The target was a squalene cyclase C-terminal domain-containing protein from Nocardia.

Target sequence: MAWRALGAFALAELGYPAGDASLVPLREQALEWVLSQEYERRHMGRVRGEDLPTLHASIEGNLVWSLLRLGLADERIDRLVARLLRAQWSDGGWNCDRRASGRVSSFGESVVPLRALNAYTRTTGDSDAREGVLRASELFLRRRLFRRRTDDSVIDRAFLELYFPAIGTTTSCSR

Starting minibinder: SLAELFDEVFGDEDPNSPEFKKQEDEYMDFMIKHLEKLAKKTGKKAYKKALKKLKKAYKKNNLKSFKDFMDNLEKAKKQ

The predicted pose of the binder on its target:
Amino acid sequence: MAWRALGAFALAELGYPAGDASLVPLREQALEWVLSQEYERRHMGRVRGEDLPTLHASIEGNLVWSLLRLGLADERIDRLVARLLRAQWSDGGWNCDRRASGRVSSFGESVVPLRALNAYTRTTGDSDAREGVLRASELFLRRRLFRRRTDDSVIDRAFLELYFPAIGTTTSCSR
Amino acid sequence: SLAELFDEVFGDEDPNSPEFKKQEDEYMDFMIKHLEKLAKKTGKKAYKKALKKLKKAYKKNNLKSFKDFMDNLEKAKKQ
């Protein structure tokens, strides 16, 4: 059920201790849900008229990050990381909006998957995930440089939010 | 944030449907149980306060109180 991913995230953000085996059923049910056909139909797709993938990267990203923090991750998170890497847009970001024209990813939806790929890279040393982190980091550096020309204080705050695990973004799919 | 992820996961759900209410109840039971464990292990008053508010909101079956619970969790993690 979907709430289990939310539960994993909540406990990870609160600093719940890693390695509690009583949370294993939570992991099983969250991974079963996110890897299910129902999840794919609802949360994954393509931009209308383009071969450009969409997904709610914040859901997958938060689950990867949460399970790593709780010491509950297993090889199935490799599949979630593969989804994130396959769905990464050419500008280094992600988007869940099937109507997104101009092939521009959502900056707000890209923070969470960046954090997740970074945690995965630090844990596993996976080279593909590391390259995904580098591609996404360039997007945020470009956005930081743009904001520096308009407001230096905003740029500093945005970078702080990118590196704190407590910072999530509202990732509402534009319909 | 936790509230943002909630909207990602449940944003299209009918809040009055039996399916949503079942998920909400299951989530609340899960959080109460594990907040109790966390409060015991850490001794932090903030978690005890959040737990007390959550139990009161859950007893009243109040959707506004679910949002308040999520806000209180955000405050608790900052301590």

All structures and statements about binding here come from computation, not from experiment.

The first step made Leu35→Tyr in helix 2 of the starting binder, which served as the template. The leucine had only grazed target Leu14. The variant was expected to be a weaker binder. Tyrosine rested more fully against Leu14, so the contacts did not explain the loss.

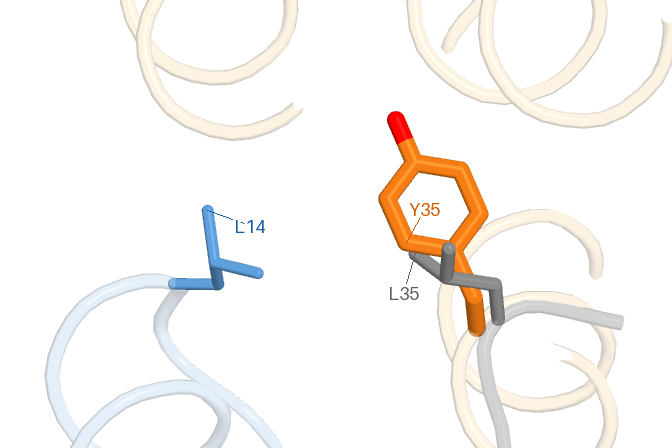
Leu35→Tyr beside target Leu14, with the old side chain in gray, the new one in orange and target residues in blue. Only one of the repeated predictions is pictured each time, with dashes for its possible hydrogen bonds; the text counts only contacts that most of the models share.

Step 2 combined Ser1→Thr + Leu5→Ser + Val9→Ile. Ser1 had brushed target Phe9, while in helix 1 Leu5 lay against target Leu6, Phe9, Ile59 and Asn62, and Val9 against target Ala2, Trp33 and Ile59. Predicted binding was about unchanged. Thr1 made no lasting contact, Ser5 kept only Phe9, and Ile9 retained valine's partners. The larger isoleucine may have offset the smaller serine.

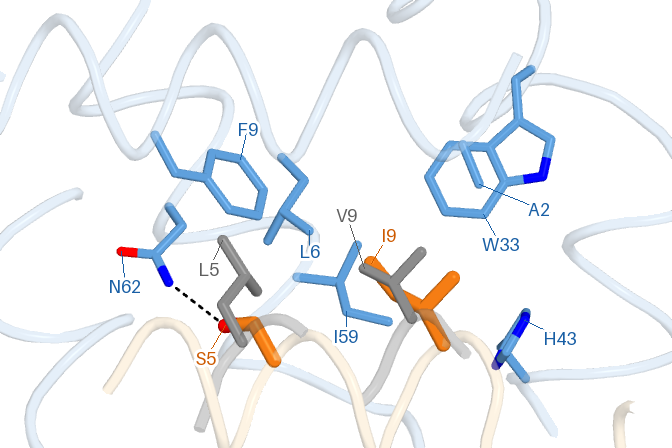
Leu5→Ser and Val9→Ile among target Ala2, Leu6, Phe9, Trp33, Ile59 and Asn62.

Glu19→Pro changed a helix 2 residue that had lightly touched target Met1. The result was expected to bind about as well as the template. Proline had no stable partner, suggesting that the glancing contact had mattered little.

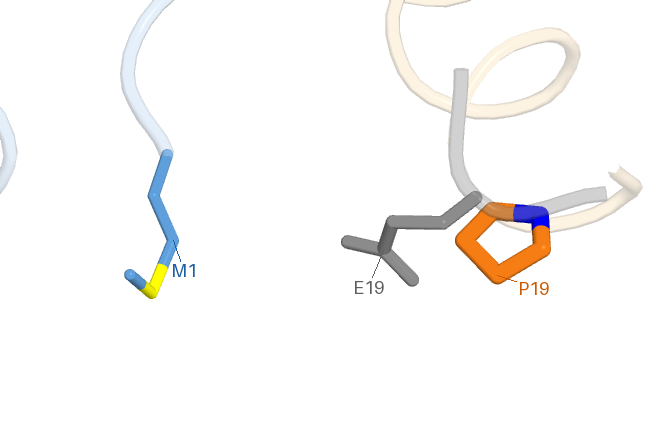
Glu19→Pro near target Met1.

Next came Leu5→Tyr + Tyr27→Trp + Phe30→Ser. Leu5 had occupied the patch around target Phe9 and Ile59. On helix 2, Tyr27 had covered target Trp3, Leu6 and Gly7, and Phe30 had spanned Trp3, Gly7, Leu11, Leu23 and Leu26. A weaker binder was expected. Tyr5 lost Asn62, Trp27 added a hydrogen bond to the Trp3 backbone, and Ser30 left the interface. Uncovering phenylalanine's broad hydrophobic footprint was a plausible cost, though no mutation was isolated.

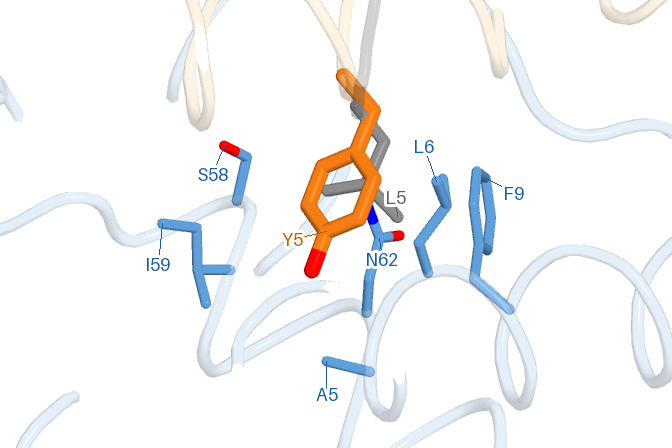
Leu5→Tyr with target Leu6, Phe9, Ile59 and Asn62.

Step 5 made Asp12→Tyr in the loop after helix 1, where aspartate had skimmed target Arg42 and Arg175. The prediction hardly moved. Tyrosine only brushed Arg42 and His56, apparently trading one marginal interaction for another.

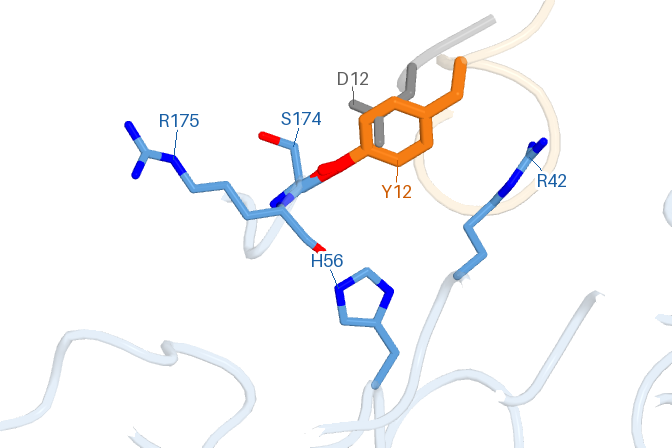
Asp12→Tyr near target Arg42, His56 and Arg175.

Glu8→Gln + Gln23→Leu + His34→Ser altered the first two helices. Glu8 had hydrogen-bonded to target His56 and Ser58 and touched Ile59, close to the like-charged Glu109. Gln23 had met target Met1 and Trp3, and His34 target Leu11, Tyr16 and Leu23. This design was expected to be a weaker binder. Gln8 kept only Ile59, Leu23 of the binder merely grazed Trp3, and Ser34 reached only Leu11. The lost hydrogen bonds and packing probably outweighed any relief of charge repulsion.

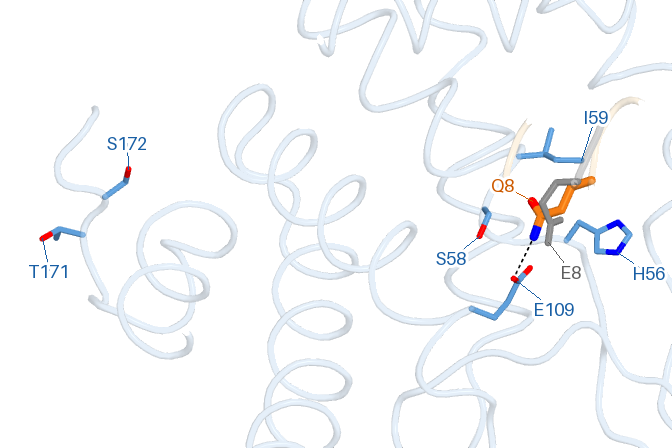
Glu8→Gln with target His56, Ser58, Ile59 and Glu109.

Step 7 tried Val9→Leu alone, where valine had sat against target Ala2, Trp33 and Ile59. The variant was expected to be a stronger binder and became the template. Leucine kept those partners and also reached target Leu6. Its longer side chain likely filled this hydrophobic site better, and leucine also suits a helix better than valine does.

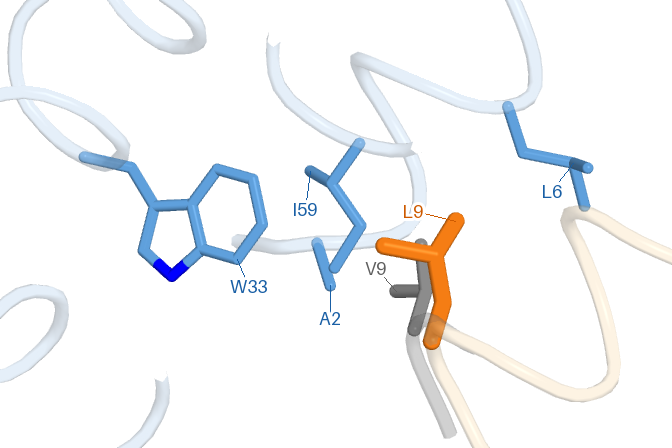
Val9→Leu among target Ala2, Leu6, Trp33 and Ile59.

Lys78→Asn replaced a helix 4 residue with no persistent target contact. The model pointed to a weaker binder. Asparagine made no contact either. Elsewhere, binder Glu8 lost its contact with target Ile59 and binder Glu26 its hydrogen bond to target Trp3, but the link to the mutation was unclear.

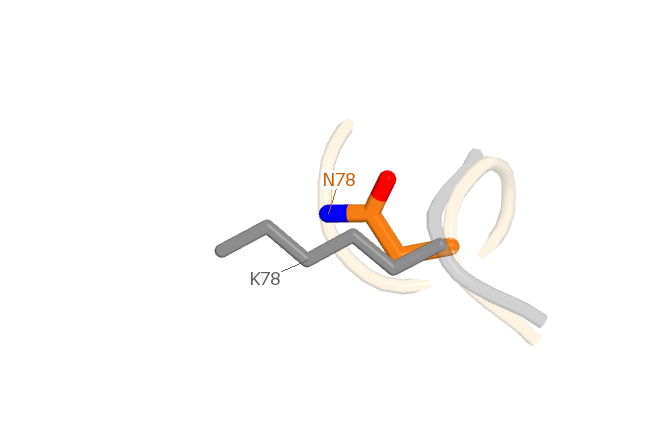
Lys78→Asn, with the old binder overlaid on the new pose and no target residue close enough to draw.

In Leu2→Ile + Tyr27→Phe + Ala76→Val, Leu2 had lain against target Leu6, Phe9 and Ala10, Tyr27 against Trp3, Leu6 and Gly7, and Ala76 off the interface. Expected binding stayed level. Ile2 and Phe27 kept the same partners, and Val76 found none. The binder shifted, bringing its Phe6, Phe20 and Gln23 into new interactions with target Trp3 as Glu26 withdrew, perhaps an even exchange.

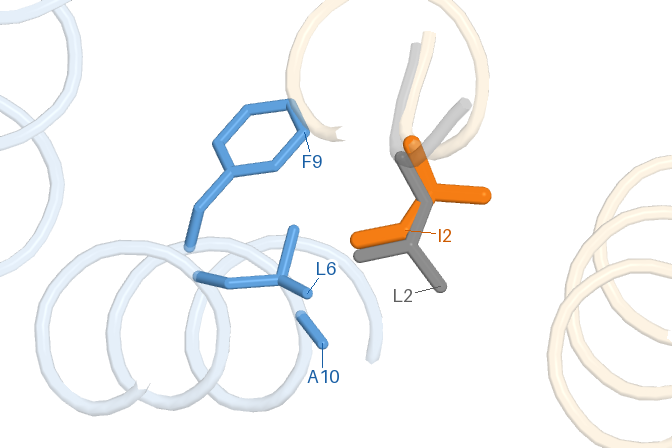
Leu2→Ile beside target Leu6, Phe9 and Ala10.

Step 10 made Ser1→Asp + Glu13→Gln + Leu38→Ile. Ser1 had been at the edge of target Phe9, the binder's loop residue Glu13 had formed a salt bridge with target Arg42, and Leu38 in helix 2 had touched target Leu14 and Tyr16. The combination was expected to be a weaker binder. Asp1 still skimmed Phe9, but neutral Gln13 lost the salt bridge and Ile38 kept only Tyr16. Either loss could have been responsible.

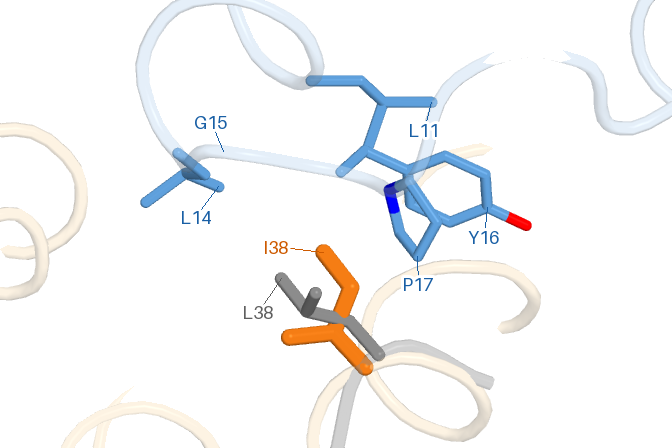
Leu38→Ile near target Leu11, Leu14 and Tyr16.

Leu2→Ile + Phe30→Leu + Leu63→Phe followed. Leu2 had contacted target Leu6, Phe9 and Ala10, Phe30 the surface around target Leu11 and Leu23, and the loop residue Leu63 nothing consistently. The prediction was for a weaker binder. The binder repositioned, with Ile2 exchanging Leu6 for target Leu14, while neither Leu30 nor Phe63 engaged the target. As with serine earlier, a smaller residue at position 30 seemed unable to stand in for the ring.

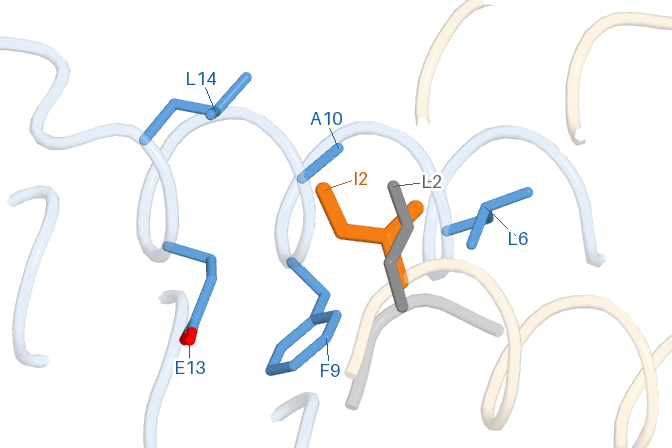
Leu2→Ile with target Leu6, Phe9, Ala10, Glu13 and Leu14.

Step 12 joined Leu2→Ile + Leu5→Phe + Tyr27→Phe. The two leucines had shared target Leu6 and Phe9, with Leu2 extending to Ala10 and Leu5 to Ile59 and Asn62, while Tyr27 had covered Trp3, Leu6 and Gly7. Expected to be a stronger binder, this design became the template. Phe5 and Phe27 kept their predecessors' partners, and Ile2 traded Leu6 for target Glu13 and Leu14. As the binder resettled, its Phe6 and Phe20 met target Trp3. Step 9 had included Ile2 and Phe27 without a gain, hinting that the larger Phe5 filled its site better, although that comparison also differed at position 76.

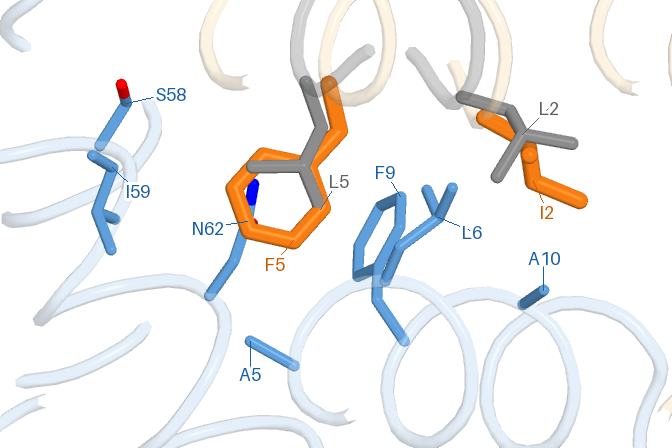
Leu5→Phe and Leu2→Ile against target Leu6, Phe9, Ala10, Ile59 and Asn62.

Met70→Leu changed a helix 4 residue that had leaned on target Leu14. The variant was expected to be a comparable binder. Leucine lost that contact, and binder Ile2 and Leu38 also left Leu14, but Phe30 regained target Gly7, Leu11 and Leu23, possibly balancing the losses.

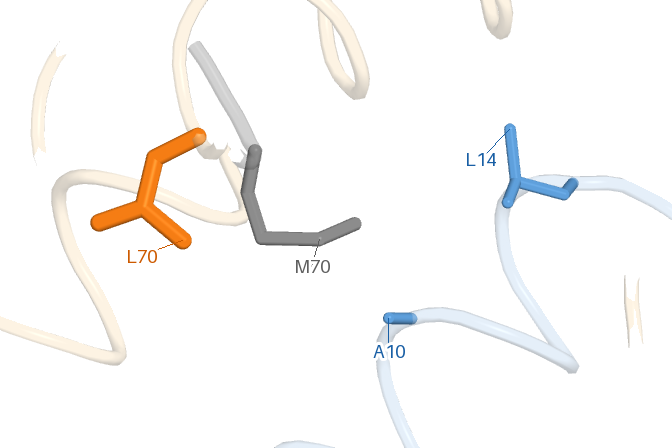
Met70→Leu near target Ala10 and Leu14.

Step 14 introduced Phe5→Thr + Leu9→Val + Phe20→Trp. Phe5 had covered target Leu6, Phe9, Ile59 and Asn62, Leu9 had met Ala2, Leu6 and Ile59, and Phe20 in helix 2 had touched Trp3. A weaker binder was the expected result. Thr5 kept Leu6 and Phe9 and hydrogen-bonded to Asn62, Val9 retained only Ala2, and Trp20 lost Trp3. Both smaller residues had let go of Ile59, a likely cost that fitted the earlier preference for leucine over valine.

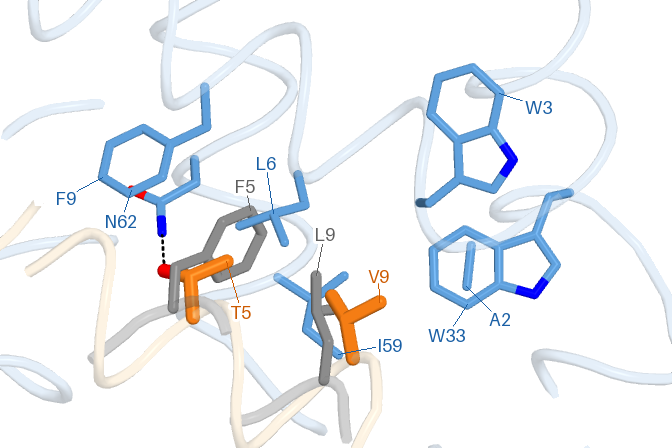
Phe5→Thr and Leu9→Val with target Ala2, Leu6, Phe9, Trp33, Ile59 and Asn62.

Phe20→Tyr added a hydroxyl to the ring that had rested on target Trp3. Predicted binding remained much the same. Tyrosine preserved the contact, so the hydroxyl appeared to be tolerated. New hydrogen bonds from binder His34 to target Ser22 and binder Tyr47 to the target Leu14 backbone brought no clear benefit.

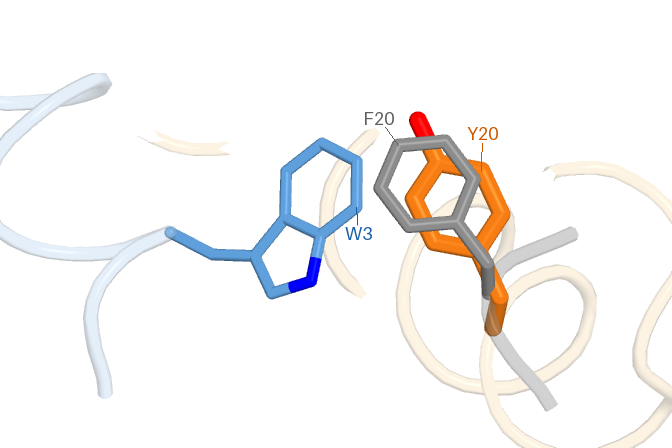
Phe20→Tyr beside target Trp3.

Tyr47→Lys + Phe66→Trp + Lys77→Tyr involved helices 3 and 4. Tyr47 had grazed target Leu14, Phe66 had touched target Leu6, and Lys77 had lain on Leu14 while hydrogen-bonding to the backbone of target Glu13. The design was expected to be a weaker binder. Lys47 and Trp66 made no lasting contacts, and Tyr77 kept only Leu14. Removing a positive, hydrogen-bonding group beside the acidic Glu13 may have contributed, as may the lost packing.

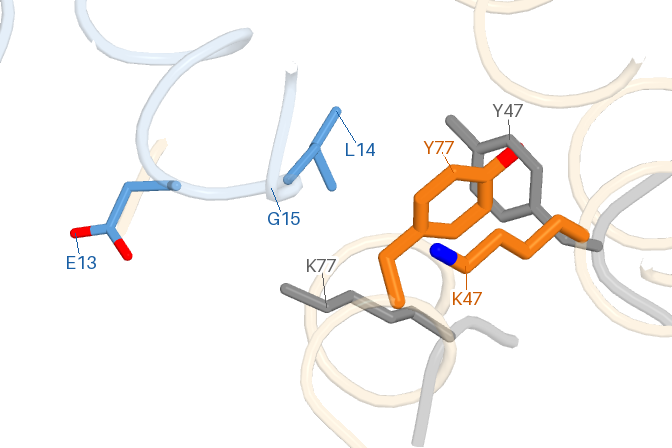
Lys77→Tyr and Tyr47→Lys near target Glu13, Leu14 and Gly15.

Step 17 made Ala46→Lys in helix 3, where alanine had no regular target partner. This variant was expected to be a stronger binder and was carried forward. Lysine had no partner either. Binder Phe30 regained target Gly7, Leu11 and Leu23, but it had also done so in steps 13 and 16 without a gain, so the contacts left this result unexplained.

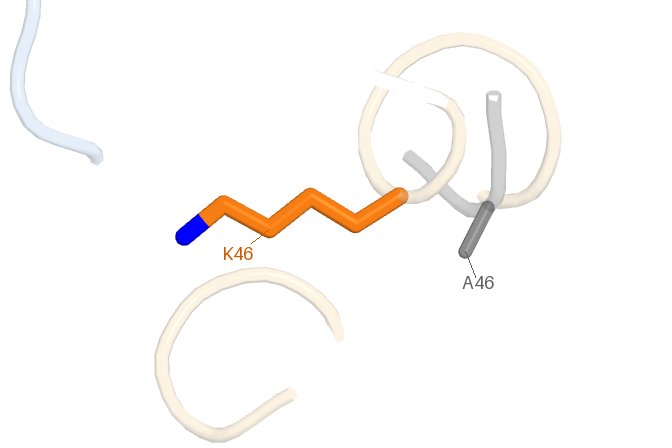
Ala46→Lys, with the old binder overlaid on the new pose and no target residue near enough to show.

That design was the best overall, carrying Leu2→Ile + Leu5→Phe + Val9→Leu + Tyr27→Phe + Ala46→Lys. It was expected to be a far stronger binder than the start, and its interface was modelled with confidence.

Final sequence: SIAEFFDELFGDEDPNSPEFKKQEDEFMDFMIKHLEKLAKKTGKKKYKKALKKLKKAYKKNNLKSFKDFMDNLEKAKKQ

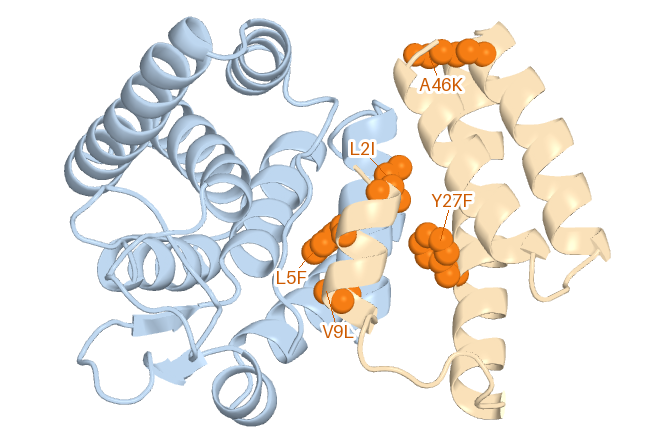
The whole final complex, with the target in pale blue, the binder in pale orange and side chains that differ from the start as orange spheres.

The predictions favored broad hydrophobic coverage by the binder's first two helices. On helix 1, that meant leucine at position 9 against target Leu6, Trp33 and Ile59, the best-isolated gain at the interface. It probably also meant phenylalanine at 5 over target Leu6, Phe9 and Ile59, with an aliphatic residue at 2. On helix 2, it meant an aromatic ring at 27 against target Trp3, Leu6 and Gly7, and phenylalanine at 30 over target Leu11, Leu23 and Leu26, with His34 and Leu38 reaching target Tyr16.

Around this core, the favored designs kept polar partners: binder Glu8 for target His56 and Ser58, acidic loop residues at 12 and 13 for target Arg42, and Lys77 for target Glu13. Lysine at 46 was also favored, for no evident reason. The predictions argued against shrinking Phe30, shrinking positions 5 and 9 together, or removing the charge at 8, 13 or 77, though each was tested only in combination. Tyr35 and Asn78 were each disfavored alone, while substitutions at 12, 19 and 70, and tyrosine at 20, made little predicted difference.